# Tuning a nanobody against a polyhydroxyalkanoic acid system protein

The target was a bacterial polyhydroxyalkanoic acid system protein, possibly one domain of it. Its site combined a largely greasy helical stretch with a neighbouring patch of helix and loop.

Target sequence: MATINKTFQTTASAMEMRHYIDTKILPQPALKPLLEKVTWSENTLYINSKLGDGHIILRDNEVEILIELTLFGSMAKKTLESAIDKEFKQLKS

Starting nanobody: QVQLVESGGGLVQAGDSLRLSCAASGRTSSLLFMGWFRQAPGKERERVASINASGGITDYADSVKGRFTISRDNAKRTLYLQMNTLKPEDTAVYYCAALDRSLNVYWGQGTQVTVSS

Computed backbone of the complex, before any changes:
């Protein structure tokens, strides 16, 4: 039972972050096998996959990421945390 | 399409060391992650340690940090778990697991480790 819980500050609005996620993050080929179902509801992106389920909550100047990994997905926890940090820490600028 | 076979389990005393091996065969070039899991009697299966394909990123359960070391030899297609300073609480069936690029999960049949006090 492993959880990823990250919060990032950004200068971007929720609308700008939604556009960035849709155009720069979700299309990445490395993510396609991990993203079995992706659903927007307002400014919350829900993600369902074999590795786990989670959401990304977008607020003006803030991104919150919560992922609950399956037992199998726990093998990827540290790799996923590193990738999330690399992607979202760079947005601060 | 991937078969995993564990070995190296046994009966040992508290404080002993033991090394588990997991031989992988089949389409092993597609594996992204491998790991060791364990299940004690009456408990749910839990992750012990995991390692990515290159071996550069490892992760451990808090209960085994500092005592167990996961490693892999890609040329031999073998995953290892070095278990030092074993405790009775480490008694479990240990399973090798792997996750491929399509997110299929493969399990071995397990090897028993029993640590007596």
């Amino acid at each position: 039972m492993a959880t990823i819980n990250k919060t990032f500050q950004t200068t971007a609005s929720a609308m700008e972050m939604r556009h960035y996620i849709d155009t720069k993050i979700l299309p990445q080929p490395a993510l396609k096998p991990l993203l079995e179902k992706v659903t927007w509801s307002e400014n919350t992106l829900y993600i369902n996959s074999k590795l786990g389920d989670g959401h990304i909550i977008l607020r003006d100047n803030e991104v919150e990421i919560l992922i609950e990994l399956t037992l199998f997905g726990s093998m990827a926890k540290k790799t996923l945390e590193s990738a999330i940090d690399k992607e979202f820490k760079q947005l601060k600028s | 399409q991937v078969q995993l076979v564990e070995s190296g389990g046994g009966l040992v005393q508290a404080g002993d060391s033991l090394r588990l091996s997991c031989a992988a065969s089949g389409r092993t070039s597609s594996l992204l992650f491998m790991g060791w899991f364990r299940q004690a009697p009456g408990k749910e299966r839990e992750r012990v340690a995991s390692i990515n394909a290159s071996g550069g990123i490892t992760d451990y359960a808090d209960s085994v940090k500092g005592r167990f070391t996961i490693s892999r030899d890609n040329a031999k297609r073998t995953l290892y778990l070095q278990m030092n300073t074993l405790k009775p609480e480490d008694t479990a069936v240990y399973y090798c697991a792997a996750l491929d690029r399509s997110l299929n999960v493969y399990w071995g049949q397990g090897t028993q480790v029993t640590v007596s006090s």

Numbering runs sequentially along each chain, and swaps always refer to the binder. All structures and binding changes here were computed, with nothing measured at the bench.

Initially, the nanobody's CDR1, CDR2 and framework gathered around the target's helical Leu71 to Thr79, especially Met75. CDR3 touched target Phe72 and reached across to Pro33, Leu34 and the loop residues Lys50 and Leu51. Each round was built on, and compared with, the best design so far, the working design.

## Round 1: Leu31Ile + Leu103Tyr

Predicted affinity increased with Leu31Ile + Leu103Tyr, which became the working design. In CDR3, Tyr103 kept leucine's contacts with target Pro33, Leu34, Lys50 and Leu51, and binder Leu99 gained target Leu51. CDR1 position 31 made no lasting contact either way. The broader ring may have covered the patch better, though neither swap was tested alone.

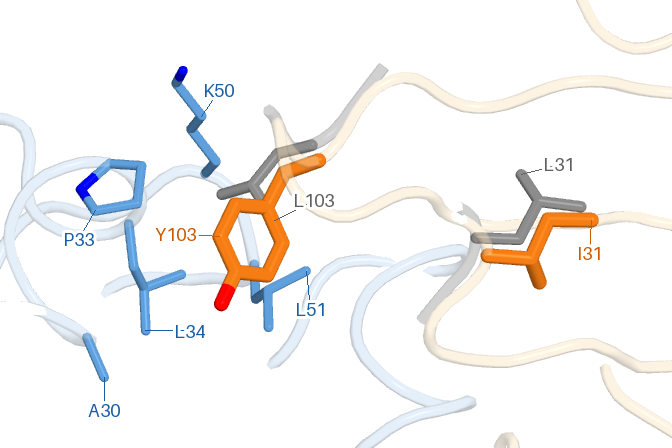
Leu103Tyr + Leu31Ile near target Pro33, Leu34, Lys50 and Leu51, with old side chains gray, new ones orange and target residues blue. Each close-up shows one of several predicted models, with close polar atoms joined by dashes; the text counts only contacts that most of the models share.

## Round 2: Asp59Ala + Tyr103Phe

Asp59Ala + Tyr103Phe decreased predicted affinity sharply, and the model could not place the nanobody reliably. CDR2 lost the carboxylate beside target Lys78, and CDR3 lost its tyrosine hydroxyl. Either might have mattered.

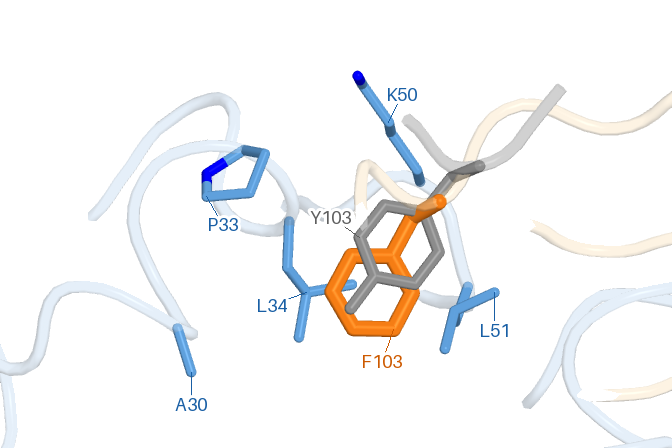
Tyr103Phe beside target Pro33, Leu34, Lys50 and Leu51.

## Round 3: Phe33Ala + Arg101Ser + Tyr103Arg

With Phe33Ala + Arg101Ser + Tyr103Arg, predicted affinity decreased. In CDR1, Ala33 held target Met75 but lost Ala76 and Thr79, while Ser101 gave up a faint touch on target Pro33. Arg103 gained backbone hydrogen bonds and a salt bridge to target Glu36, but left Leu34 and Leu51. The polar gains apparently did not repay the lost packing.

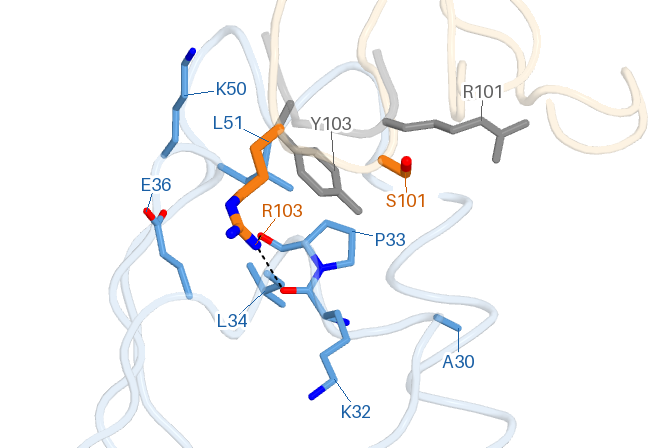
Tyr103Arg + Arg101Ser near target Lys32, Pro33, Glu36 and Lys50.

## Round 4: Ala97Tyr + Arg101Leu + Tyr103Gly

A large decrease in predicted affinity followed Ala97Tyr + Arg101Leu + Tyr103Gly, with no trustworthy pose. Binder Ala97 had rested against target Met75, where tyrosine may have been too bulky, and glycine stripped position 103 of its packing surface.

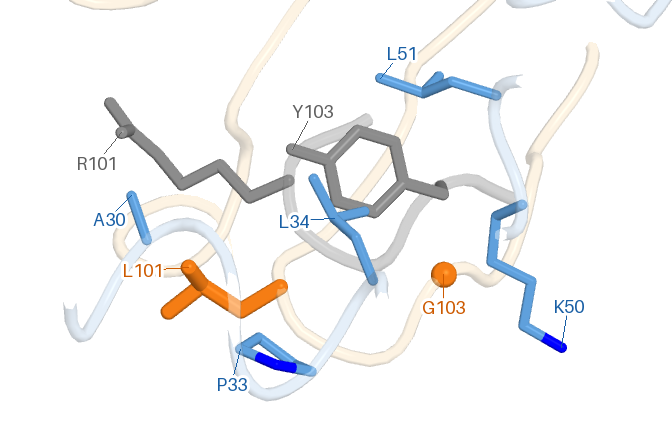
Tyr103Gly + Arg101Leu near target Pro33, Leu34 and Leu51.

## Round 5: Phe33Leu + Ser102Arg + Tyr103Pro

Phe33Leu + Ser102Arg + Tyr103Pro decreased predicted affinity steeply and left the binding mode uncertain. Proline could have distorted CDR3, and Arg102 put positive charge where serine had grazed target Lys50. The part played by binder Leu33 could not be separated out.

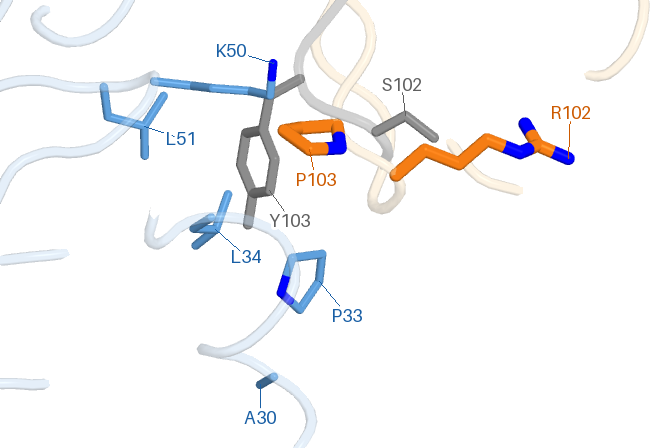
Tyr103Pro + Ser102Arg near target Pro33, Lys50 and Leu51.

## Round 6: Met34Gln + Ile57Val + Asp59Asn

Predicted affinity decreased greatly with Met34Gln + Ile57Val + Asp59Asn. In CDR2, the shorter Val57 kept target Lys78 but lost Thr79, and Asn59 met that lysine without a complementary charge. Binder Gln34, like methionine, only brushed target Met75, which binder Ala97 no longer contacted.

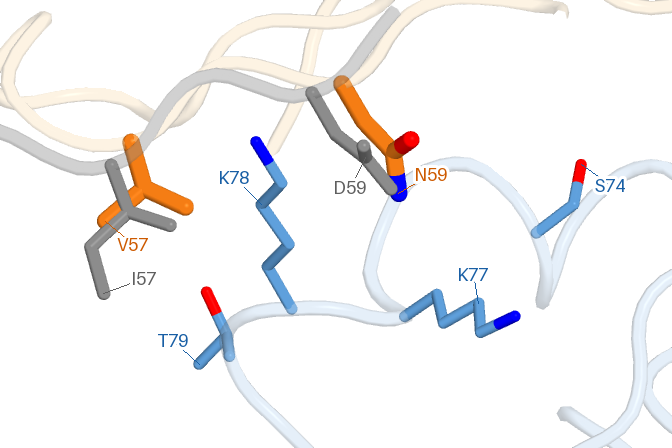
Asp59Asn + Ile57Val beside target Lys78 and Thr79.

## Round 7: Gly35Ser + Leu99Phe

Gly35Ser + Leu99Phe brought a steep decrease in predicted affinity and no dependable pose. Binder Gly35 had lain close to target Met75, and Leu99 against target Leu51. Both swaps added bulk, so crowding was a plausible cause.

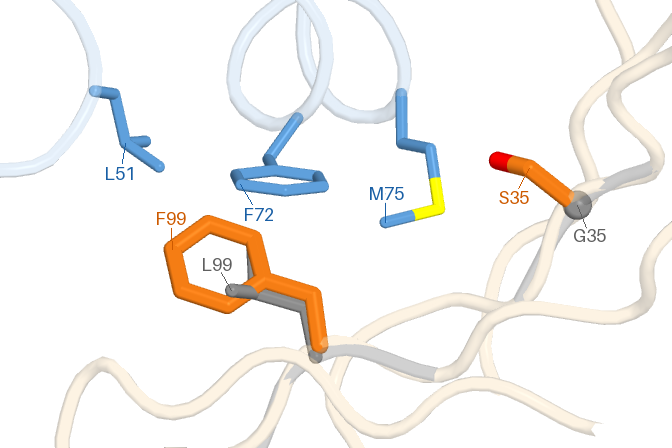
Leu99Phe + Gly35Ser laid onto the earlier design's pose, near target Leu51, Phe72 and Met75.

## Round 8: Gly35Ala + Ile57Thr + Arg101Glu

For Gly35Ala + Ile57Thr + Arg101Glu, predicted affinity decreased. Binder Ala35 now packed against target Met75 while binder Ala97 lost it, suggesting competition for a small space. Thr57 retained target Lys78 but not Thr79, and Glu101 found no steady partner.

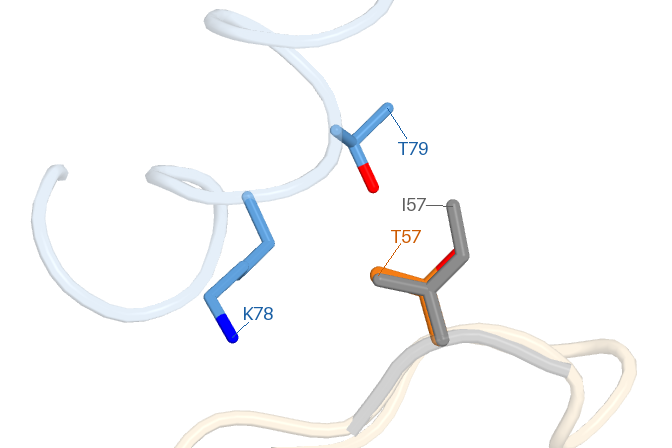
Ile57Thr beside target Lys78 and Thr79.

## Round 9: Phe33His + Tyr103Arg

Phe33His + Tyr103Arg decreased predicted affinity. Binder His33 preserved the contacts with target Met75, Ala76 and Thr79, albeit with a more polar ring. Arg103 again paired with target Glu36 and abandoned Leu34 and Leu51, hinting that the greasy patch was worth more than the salt bridge.

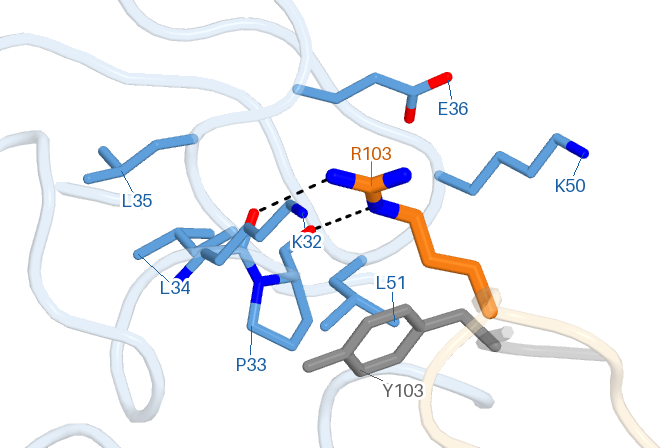
Tyr103Arg near target Lys32, Pro33, Leu34 and Glu36.

## Round 10: Asn52Asp + Val105Pro

Asn52Asp + Val105Pro increased predicted affinity and was carried forward. In CDR2, Asp52 only skimmed target Thr79, as asparagine had. Pro105 stayed on target Phe72, while binder Leu99 added Phe72 and Met75. Proline may have steadied CDR3 in a better packing shape, although the aspartate could have contributed.

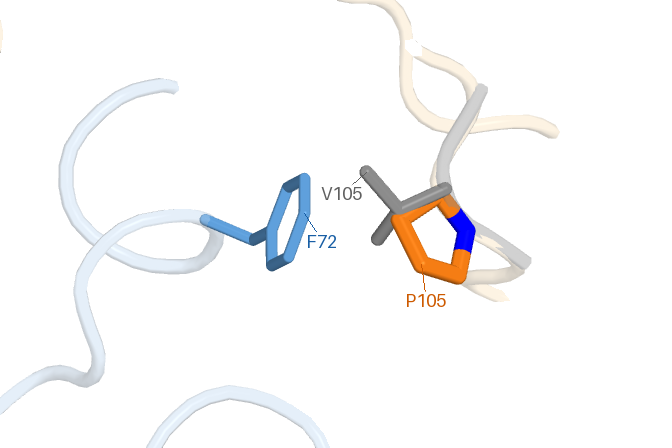
Val105Pro beside target Phe72.

## Round 11: Gly35Val + Ile57Thr

Predicted affinity decreased heavily with Gly35Val + Ile57Thr, and no convincing complex emerged. Thr57 had been compatible with a pose in round 8, so suspicion fell on the branched valine crowding target Met75.

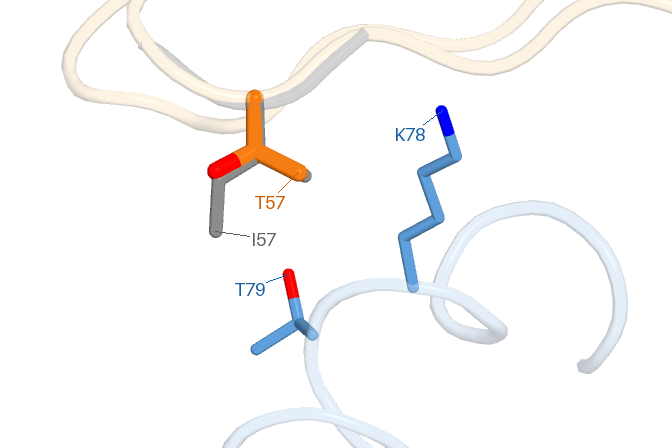
Ile57Thr laid onto the earlier design's pose, beside target Lys78 and Thr79.

## Round 12: Ser50Met + Asp59Gln + Ala98Leu

Ser50Met + Asp59Gln + Ala98Leu produced a large decrease in predicted affinity. In CDR2, Met50 still touched target Met75 but lacked serine's hydrogen bond to its backbone. Neutral Gln59 stayed against target Lys78, which slipped from binder Ile57 and the Thr58 backbone, while framework Arg47 lost target Ser74. Binder Leu98 merely grazed target Phe72.

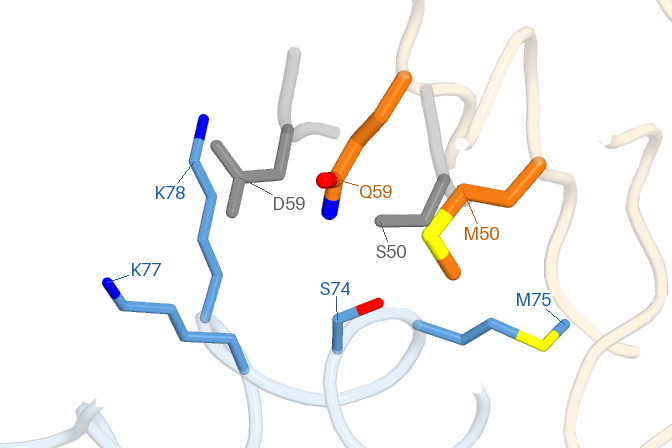
Ser50Met + Asp59Gln near target Ser74, Met75 and Lys78.

## Round 13: Leu99Val + Tyr103Met

Predicted affinity decreased after Leu99Val + Tyr103Met. Val99 kept target Phe72 and Met75 but fell short of Leu51, and Met103 lost target Leu34. The binder's Ser102 backbone also lost its hydrogen bond to target Lys50. Staying hydrophobic seemed insufficient without the right reach and shape.

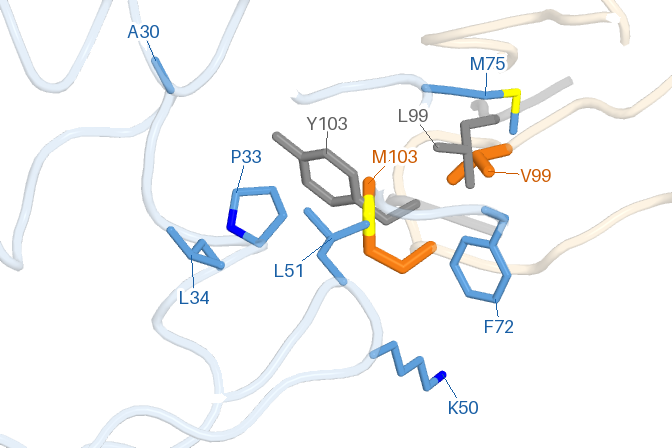
Tyr103Met + Leu99Val near target Leu34, Lys50, Leu51 and Phe72.

## Round 14: Asp59His + Pro105Glu

Asp59His + Pro105Glu decreased predicted affinity by a wide margin. His59 touched target Lys77 as well as Lys78, and binder Arg47 gained a hydrogen bond to target Ser74, but binder Leu99 lost target Met75. Removing an acid beside lysines and placing one against target Phe72 probably outweighed the additions.

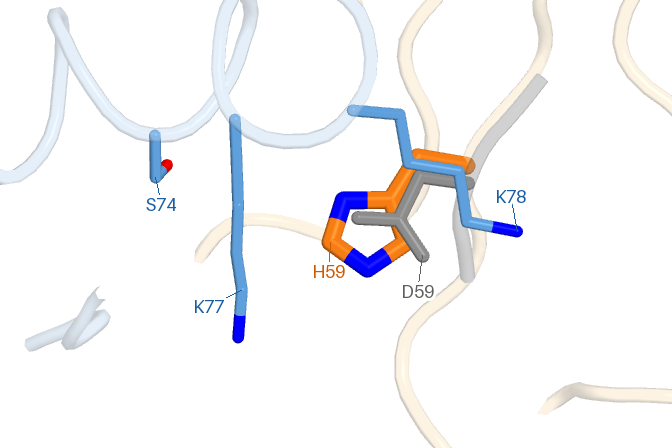
Asp59His beside target Ser74, Lys77 and Lys78.

## Round 15: Gly35Asp + Ala97Val + Arg101Thr

With Gly35Asp + Ala97Val + Arg101Thr, the decrease in predicted affinity was large. Binder Asp35 and Val97 both pressed on target Met75, which lost binder Phe33 and the hydrogen bond from binder Ser50. Added bulk and charge seemed to disturb its pocket, despite a new salt bridge from binder Asp59 to target Lys78. Thr101 remained peripheral.

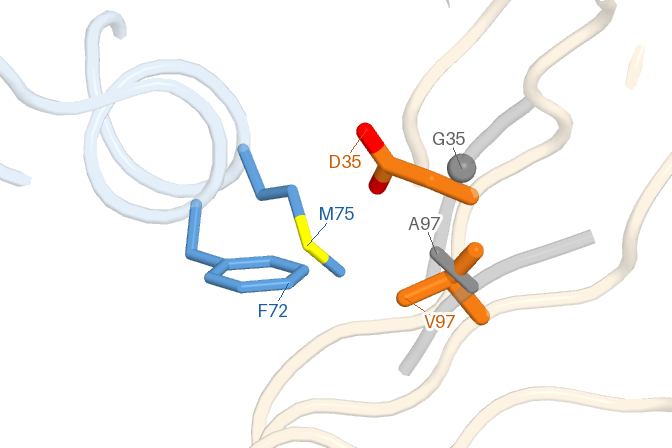
Ala97Val + Gly35Asp beside target Phe72 and Met75.

## Round 16: Phe33Ile + Ala53Leu + Tyr106Asn

Predicted affinity increased with Phe33Ile + Ala53Leu + Tyr106Asn, giving a new working design. Binder Ile33 kept target Met75, Ala76 and Thr79, Leu53 made no steady contact, and Asn106 just reached target Phe72. Elsewhere, binder Asp52 hydrogen-bonded to target Thr79, Asp59 formed a salt bridge with target Lys78, and Ala97 gained target Phe72, though Trp107 lost target Leu71. The smaller isoleucine may have let the helix settle closer, but no swap could be credited alone.

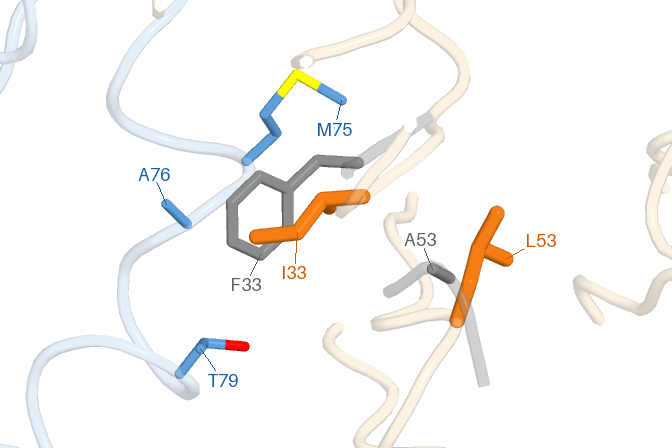
Phe33Ile + Ala53Leu near target Met75, Ala76 and Thr79.

## Round 17: Ile57Glu + Tyr103Asn + Asn106Phe

Ile57Glu + Tyr103Asn + Asn106Phe decreased predicted affinity sharply. Glu57 lay against target Lys78 without forming a salt bridge, and the one from binder Asp59 disappeared. Asn103 hydrogen-bonded to target Glu36 and the Pro33 backbone but lost Leu34. Phe106 stayed marginal, and binder Ile33 lost target Thr79. Again, polar gains apparently failed to offset the losses.

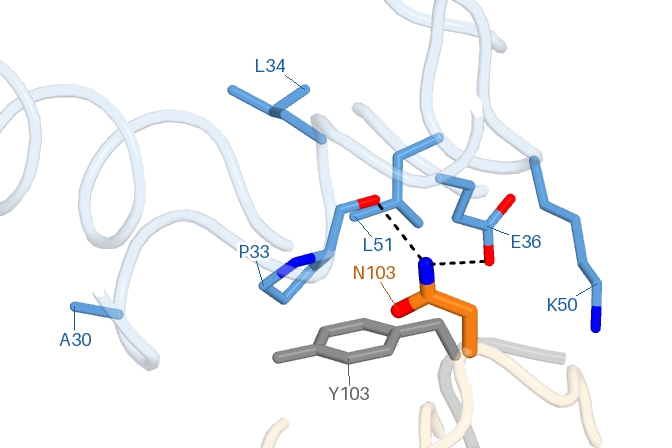
Tyr103Asn near target Pro33, Leu34, Glu36 and Lys50.

## The resulting design

The best design came from round 16 and carried Leu31Ile + Phe33Ile + Asn52Asp + Ala53Leu + Leu103Tyr + Val105Pro + Tyr106Asn. Its interface was confidently modelled, with predicted affinity far above the start.

Final nanobody: QVQLVESGGGLVQAGDSLRLSCAASGRTSSILIMGWFRQAPGKERERVASIDLSGGITDYADSVKGRFTISRDNAKRTLYLQMNTLKPEDTAVYYCAALDRSYNPNWGQGTQVTVSS

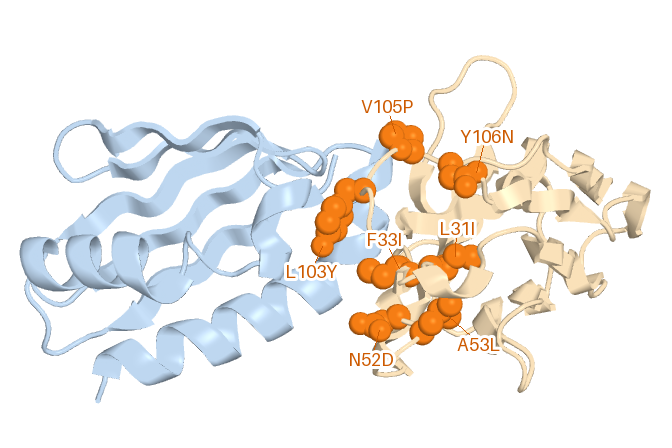
The final complex, with the target pale blue, the binder pale orange and side chains that differ from the start as orange spheres.

## What this target wants

Since swaps always came in groups, these preferences are inferences. The predictions favored a snug, greasy pocket for target Met75 and Phe72, built from binder Ile33, Phe37, Ala97, Leu99, Pro105 and Trp107. Tyrosine at binder position 103 best covered target Pro33, Leu34, Lys50 and Leu51.

Along CDR2, they favored Ser50 bonding to the target's Met75 backbone, Asp52 bonding to target Thr79, and Ile57 with Asp59 meeting target Lys78.

They disfavored any side chain at binder Gly35, extra bulk at Ala97, resizing Leu99, replacing Ile57 or removing the charge of Asp59. Trading Tyr103's packing for polar contacts with target Glu36 also went with lower predicted affinity.